# Side-chain substitutions in a minibinder against a prephenate dehydratase domain

A largely nonpolar protein surface with polar groups scattered through it poses a double problem: a binder must fit the hydrocarbon closely enough to displace water, yet leave no buried polar group without a partner. The site considered here, on a bacterial prephenate dehydratase domain-containing protein, is such a surface, formed by a helix and neighbouring strands and loops.

Target sequence: MISTKVHKEQAVMIVHTLGPKGTNCEKAGLLWLKNKGVRGEVRLYETLEEALLHVKSTENSVLLGCAVYPFLHQIVFENLADLKIIDSFVMPTYNMVFAAKQHTMASDIQIVASHPAPAHLAKLFSSQVQFVTSNAQAALACASNAADGCITTIKAADEHRLKVIKDFGEVPMCFTIHGLKSIEGGSR

Starting design, a 65-residue minibinder with three helices: GFLEQAIEFAEIMVRYAPPEYRPGYRKALKELRELRREYGDDDDNDDNPELKRRMEKIFSKLYPG

Backbone model:
Amino acid sequence: MISTKVHKEQAVMIVHTLGPKGTNCEKAGLLWLKNKGVRGEVRLYETLEEALLHVKSTENSVLLGCAVYPFLHQIVFENLADLKIIDSFVMPTYNMVFAAKQHTMASDIQIVASHPAPAHLAKLFSSQVQFVTSNAQAALACASNAADGCITTIKAADEHRLKVIKDFGEVPMCFTIHGLKSIEGGSR
Amino acid sequence: GFLEQAIEFAEIMVRYAPPEYRPGYRKALKELRELRREYGDDDDNDDNPELKRRMEKIFSKLYPG
């Protein structure tokens, strides 16, 4: 008799990744678990560095990274002895959009807020780009009048009730899964 | 090993990092592949402190803008 629903010692995987809730990293973690056919959960942190500390202290854990996380290379290289890339995959991410407050005229847009990663899209609309730390912060800057327009996700634009002026479509994004190396301390 | 892990990561970043970061990763990838040619595909390389220092030097040139 196969009792597959009682594989509790191997059934729960914890994916540790960057928050907040509702972001592409959470969605990617859930997708990875689904595609592996493994029961588990996604835990969210303010930084991947914090997430990694929890990976190291929690059984059945992996780190999910994103190719555009500014310090991912540092995490990888500082942890080569303990951590290895065990998977990578591409997932479409929320549409990138150029957005502004309702009733904003194109001629009134001078400062465009953007995270550095999609900032090339901002240059299509203005030479004055205000760098921010996240797509959510780009939308907030626009909504709070710190910028005239923003490059952000369609989700963040909707949350701040911004008008979408241009929709650039889904962005294919690479995510990486990092697991702890065997505790045998192998030389591999 | 460590060198192959570093190469795999650099290959991912050359393909998918923001465009302004890709030239730095291309240079890093080229240098890492040169190290692979020099040191080979030996698992003992992970215990080689000189190789680790050379990889760290390559990594230190990567700076998010």

All structures and outcomes below are computational predictions, and none comes from an experiment.

In the starting design, binder helix 1 lies across the site. Its Phe2 rests on target Leu80 and Ala81, its Gln5 hydrogen-bonds to target Lys181, and its Phe9 sits among target Leu72, His73, Val76, Phe77 and Ile85. Further along, its Met13 meets target Ala67, and its Tyr16 covers target Val90 and Cys174. Binder Tyr25 in helix 2 and Leu62 in helix 3 both engage target His73. Each variant is made from the running best, initially this design, and all substitutions are in the binder.

## 1. Phe9Trp/Tyr16Val

Phe9Trp/Tyr16Val is expected to weaken binding greatly. The variant cannot be placed reliably on the target, so its contacts are unknown. Tryptophan may be too bulky for the space between the target helix and Ile85, while valine may be too short to cover target Val90 and Cys174. Either could be responsible, and the starting design is kept.

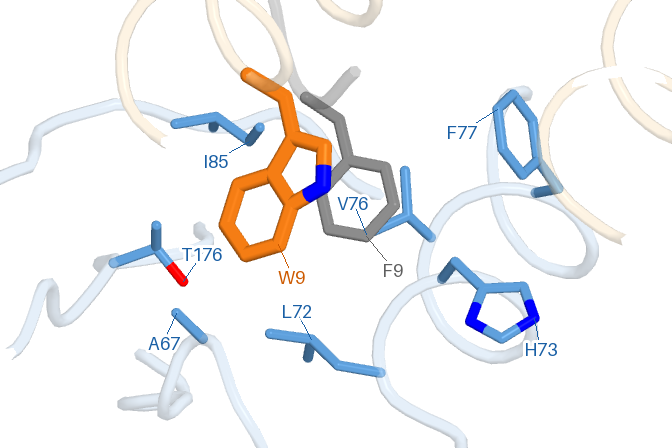
Phe9Trp among target Leu72, His73, Val76, Phe77 and Ile85, with the old side chain in gray, the new one in orange and target residues in blue. Throughout, dashed lines are the polar contacts of just the one model drawn; the discussion ignores those that don't recur across predictions.

## 2. Ala17Ile/Glu20Ile/Leu62Gln

The predicted interface for Ala17Ile/Glu20Ile/Leu62Gln is likely far worse than that of the running best. Beforehand, binder Ala17 only grazes target Ala67, and binder Glu20 has no consistent partner. Binder Leu62 lies against target His73 and hydrogen-bonds to it through the backbone. Glutamine may spoil that packing, but no dependable complex emerges to test the idea.

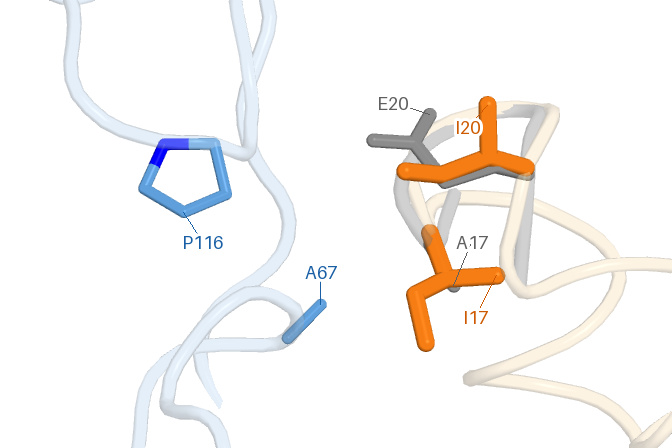
Ala17Ile/Glu20Ile near target Ala67 and Pro116, superimposed on the earlier design's pose.

## 3. Asp41Glu/Phe59Glu

Carrying Asp41Glu/Phe59Glu, the design is predicted to bind more strongly than the running best. In binder helix 3, Phe59 rests on target Phe77 and Leu80. Glutamate gives up Leu80 but keeps Phe77, reaches target Gln74 and forms a hydrogen bond to target His73. Its methylenes can lie against a ring while its carboxylate pairs with the imidazole. Binder loop position 41 makes no stable contact in either form, so Glu59 is the likelier cause, although it is not tested alone. Both substitutions are carried forward.

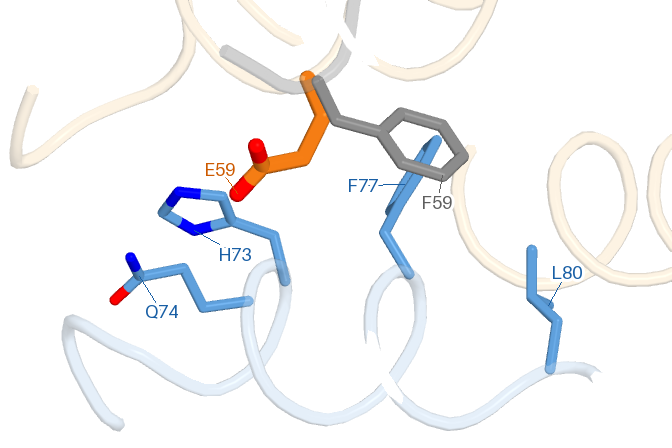
Phe59Glu with target His73, Gln74, Phe77 and Leu80.

## 4. Tyr21Ile/Met55Ala

Modelled binding after Tyr21Ile/Met55Ala moves sharply downward from the running best. Binder Tyr21 only brushes target Pro116 and Ala117, as binder Met55 does target Phe77 and Leu80, and neither replacement holds a contact. Elsewhere, binder Phe2 leaves target Ala81, and binder Gln5 trades its hydrogen bonds to target Lys181 and the Leu80 backbone for packing against target Lys84. The replaced residues may therefore help to position helix 1.

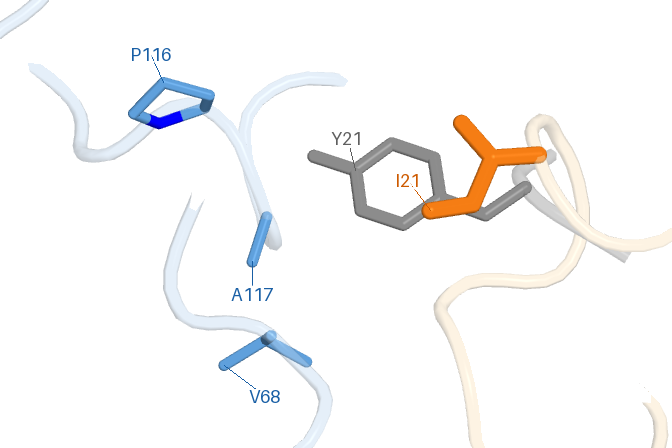
Tyr21Ile beside target Val68, Pro116 and Ala117.

## 5. Phe2Trp/Ile12Val/Leu62Tyr

Phe2Trp/Ile12Val/Leu62Tyr is expected to weaken binding severely. It enlarges the side chains facing target Leu80 and His73, and shortens binder Ile12, which lies against target Ile85. Crowding or lost nonpolar contact could each matter, but the variant's placement is too uncertain to distinguish them.

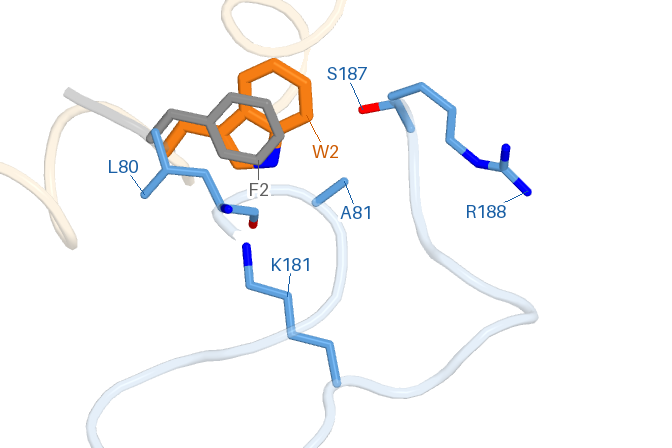
Phe2Trp near target Leu80, Ala81 and Lys181.

## 6. Phe9Leu/Pro18Ser/Tyr63Thr

For Phe9Leu/Pro18Ser/Tyr63Thr, the computed interface is likely better than that of the running best. Binder Leu9 retains target Leu72, His73, Val76 and Ile85 but releases Phe77. In the binder's loops, Ser18 loosens the contact with target Val68, and Thr63 loses that with target Pro116.

Helix 1 meanwhile gains packing: binder Gln5 on target Lys84, binder Glu8 on target Ile85, and binder Ile12 on target Cys174, although the hydrogen bond to target Lys181 disappears. The smaller leucine may let the helix settle more evenly, but its effect is not isolated. All three substitutions are carried forward.

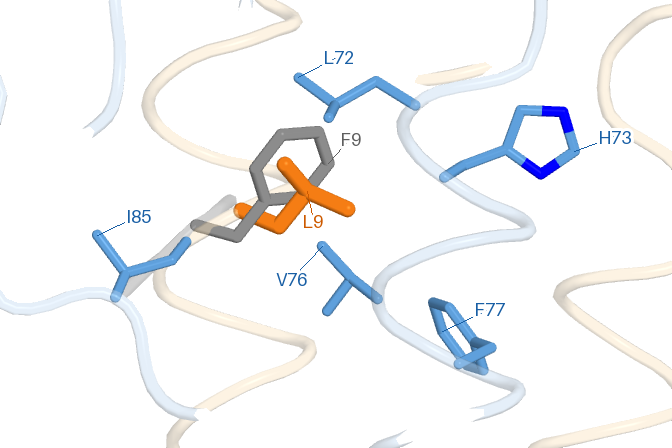
Phe9Leu among target Leu72, His73, Val76, Phe77 and Ile85.

## 7. Leu9Lys/Ala17Ser

With Leu9Lys/Ala17Ser, the design is predicted to be a much weaker binder than the running best. No reliable binding geometry is found. Binder Ala17 only skims target Ala67 and Val68, whereas binder Leu9 occupies the mostly hydrophobic centre of the site. The cost of burying a lysine charge there is the more plausible explanation.

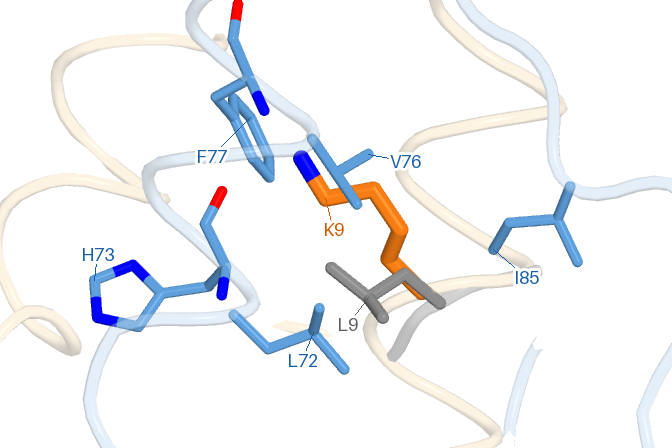
Leu9Lys overlaid on the earlier design's pose, with target Leu72, His73, Val76, Phe77 and Ile85.

## 8. Phe2Ile/Tyr16Ser

Relative to the running best, computed binding falls steeply after Phe2Ile/Tyr16Ser. Binder Ile2 keeps target Leu80 but loses Ala81, and binder Ser16 loses target Val90 and scarcely reaches Cys174. Binder Gln5 also parts from target Leu80. Gains elsewhere, including a hydrogen bond from binder Tyr25 to target His73, do not compensate. This suggests that at least one of the aromatic rings at the ends of helix 1 acts as an anchor.

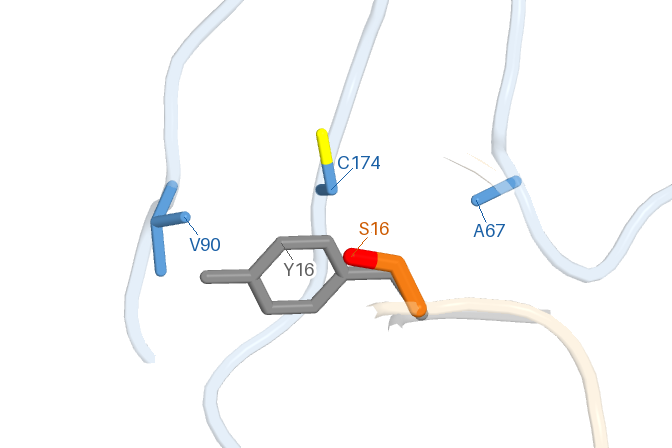
Tyr16Ser with target Ala67, Val90 and Cys174.

## 9. Leu9Ile/Ile12Val

Leu9Ile/Ile12Val is expected to weaken binding. Binder Ile9 keeps leucine's partners and adds target Phe77, which binder Met55 loses. Binder Val12 only grazes target Cys174, where isoleucine makes firm contact. The shorter reach at position 12 may be responsible, as may the lower helix propensity of a β-branched residue at position 9.

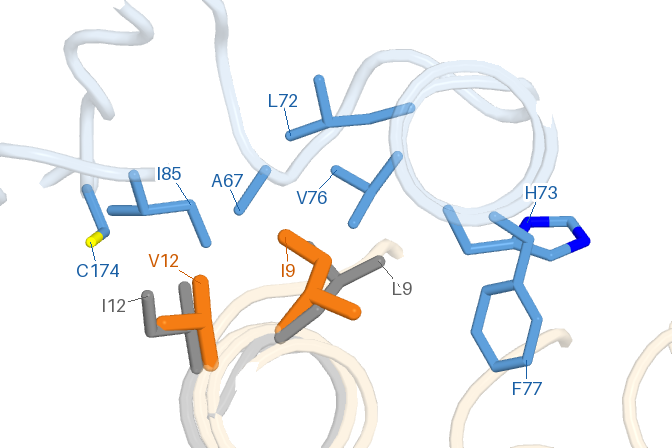
Leu9Ile/Ile12Val with target Leu72, His73, Val76, Phe77, Ile85 and Cys174.

## 10. Gln5Tyr/Glu8Tyr/Tyr16Ile

The modelled interface for Gln5Tyr/Glu8Tyr/Tyr16Ile is likely much poorer than that of the running best. The binder loses the amide that hydrogen-bonds to the backbone of target Leu80, gains bulk beside target Ile85, and loses the ring over target Val90 and Cys174. Without a trustworthy complex, these effects cannot be separated.

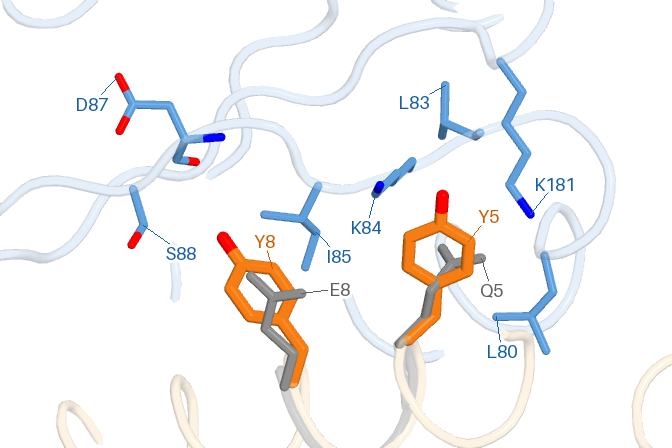
Gln5Tyr/Glu8Tyr placed on the earlier design's pose, near target Leu80, Lys84, Ile85 and Lys181.

## 11. Ile12Tyr/Tyr16Pro/Thr63Tyr

Carrying Ile12Tyr/Tyr16Pro/Thr63Tyr, the design is predicted to bind far more weakly than the running best. Its position on the target is unresolved. Binder Ile12 and Tyr16 both adjoin target Cys174; tyrosine may overfill the first position, and proline at the second removes an aromatic surface and may distort helix 1. Binder Thr63 has only marginal contact with target His73 and Gln74 to lose.

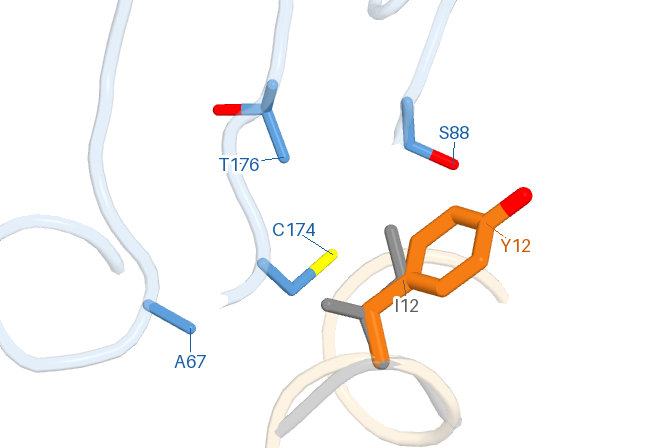
Ile12Tyr superimposed on the earlier design's pose, with target Ala67, Ser88, Cys174 and Thr176.

## 12. Gln5Ser/Glu20Ser/Leu62Ile

Predicted binding after Gln5Ser/Glu20Ser/Leu62Ile moves downward from the running best. Binder Ser5 lacks glutamine's hydrogen bond to the backbone of target Leu80, presumably because it is too short. Binder Ser20 loses only a faint contact with target Ala117, and binder Ile62 still meets target His73. Position 5 is thus the leading suspect, and new packing elsewhere, such as binder Tyr21 on target Pro70, does not offset the losses.

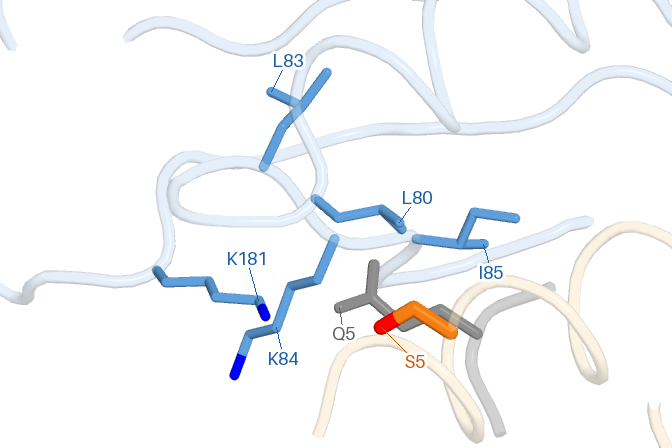
Gln5Ser with target Leu80, Leu83, Lys84, Ile85 and Lys181.

## 13. Glu8Val/Ser18Tyr/Met55Val

Glu8Val/Ser18Tyr/Met55Val is expected to reduce binding. Binder Val8 and Val55 preserve contact with target Ile85 and Phe77, respectively, and binder Tyr18 settles on target Val68 and Ala117. However, binder Gln5 switches its hydrogen bond from the backbone of target Leu80 to that of Ile85, and binder Phe2 leaves target Ala81. Added contact at the loop may come at the expense of the fit at the start of helix 1.

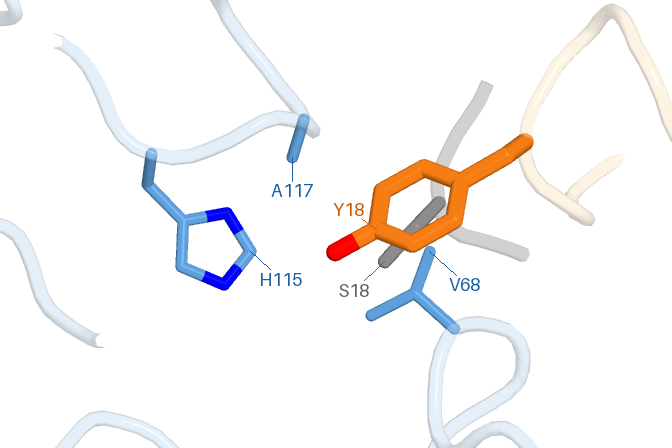
Ser18Tyr beside target Val68, His115 and Ala117.

## 14. Tyr16Trp/Gly24Ala

The predicted interface for Tyr16Trp/Gly24Ala is likely better than that of the running best. Binder Trp16 keeps target Val90 and Cys174 and extends to Pro172, consistent with the broader indole covering more of this nonpolar strand surface. Binder Leu9 takes over target Phe77 from binder Met55, and binder Ile12 shifts from target Cys174 to Thr176. Binder Ala24 has no stable target contact but may stiffen helix 2, so the credit could be shared. Both substitutions are carried forward.

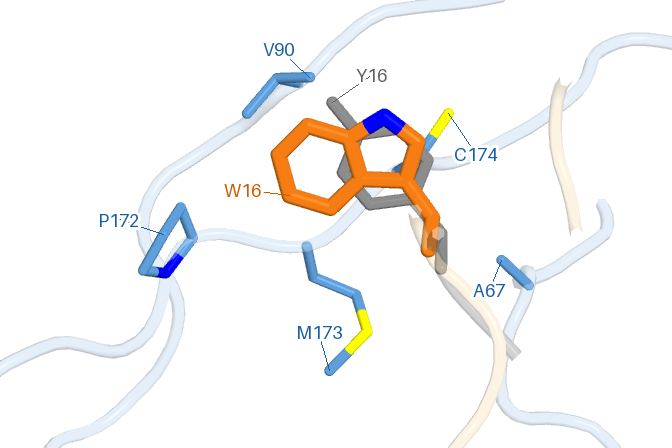
Tyr16Trp with target Ala67, Val90, Pro172, Met173 and Cys174.

## 15. Ile12Val/Tyr25Leu/Met55Ala

With Ile12Val/Tyr25Leu/Met55Ala, the design is expected to be a far weaker binder than the running best. All three side chains shrink: binder Ile12 against target Thr176, binder Tyr25 against target His73, and binder Met55 at the fringe of target Phe77 and Leu80. No well-defined complex results. The lost volume may undermine the interface, the binder's own core or both.

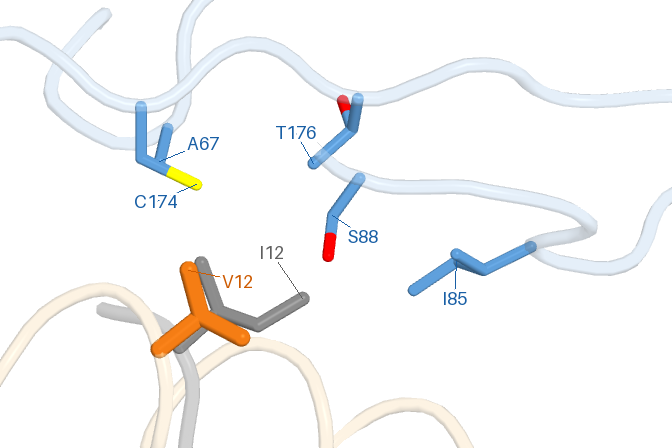
Ile12Val near target Ile85, Ser88, Cys174 and Thr176.

## 16. Phe2Tyr/Glu59Gln

Computed binding after Phe2Tyr/Glu59Gln drops below that of the running best. Binder Tyr2 retains target Leu80 and Ala81. Binder Gln59 lies against target His73 and Phe77 but lacks the hydrogen bond to the histidine, and binder Ile12 loses target Thr176. Because glutamine and glutamate are similar in shape, the carboxylate appears to matter, although a cost from the new hydroxyl at position 2 cannot be excluded.

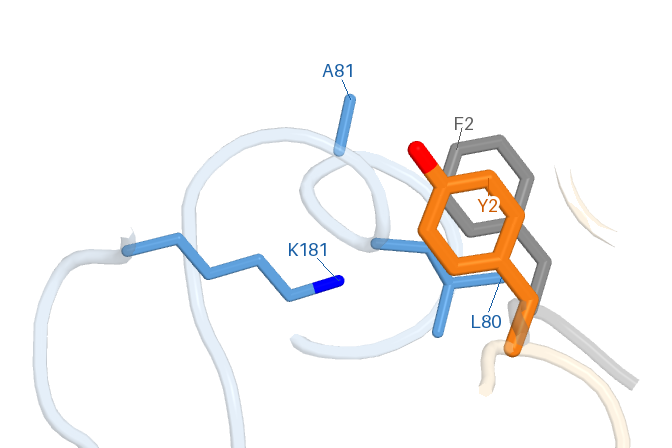
Phe2Tyr with target Leu80, Ala81 and Lys181.

## 17. Met13Gln/Leu62Thr

Met13Gln/Leu62Thr is expected to weaken binding greatly. Binder Met13 fits against target Ala67 and Leu72, whereas glutamine only brushes target Leu72 and His73. Binder Thr62 likewise keeps little of leucine's contact with target His73. Binder Leu9 and Ile12 also lose target Phe77 and Thr176, respectively, suggesting that the polar replacements loosen the surrounding interface.

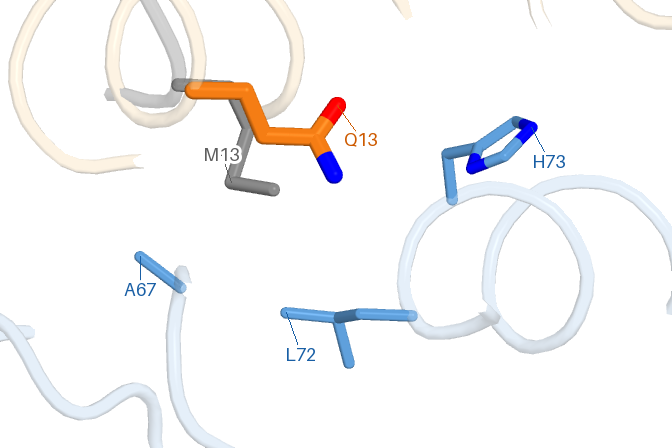
Met13Gln with target Ala67, Leu72 and His73.

## The resulting design

The overall best is variant 14, which differs from the start by Phe9Leu/Tyr16Trp/Pro18Ser/Gly24Ala/Asp41Glu/Phe59Glu/Tyr63Thr. Its predicted binding is far better than that of the starting design, and its interface is modelled with confidence.

Final sequence: GFLEQAIELAEIMVRWASPEYRPAYRKALKELRELRREYGEDDDNDDNPELKRRMEKIESKLTPG

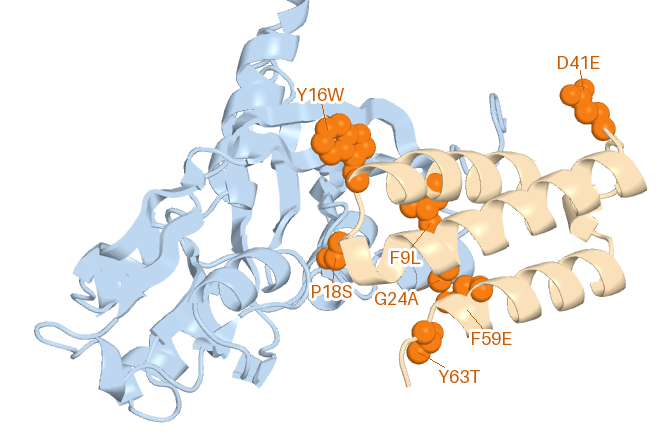
The final complex, with the target in pale blue, the binder in pale orange and side chains that differ from the start as orange spheres.

## What the target asks of a binder

The predictions favor a closely fitted hydrophobic face on binder helix 1. At its centre, leucine at position 9 suits the patch around target Leu72, Val76 and Ile85, while variants with tryptophan, lysine or isoleucine there fare worse. Binder Ile12 and Met13 continue this face toward target Thr176 and Ala67. Aromatic rings are favored at the ends: phenylalanine at position 2 against target Leu80 and Ala81, and tryptophan at position 16 across target Val90, Pro172 and Cys174.

The favored polar residues are long enough to reach a specific partner: binder Gln5 to the backbone of target Leu80, and binder Glu59 to target His73, which binder Tyr25 and Leu62 also flank.

The predictions disfavor charge at binder position 9, loss of the ring at 16, polar replacements at 13 and 62, and shorter side chains at 12 or even at the peripheral position 55. Because every variant combines substitutions, each of these preferences remains an inference.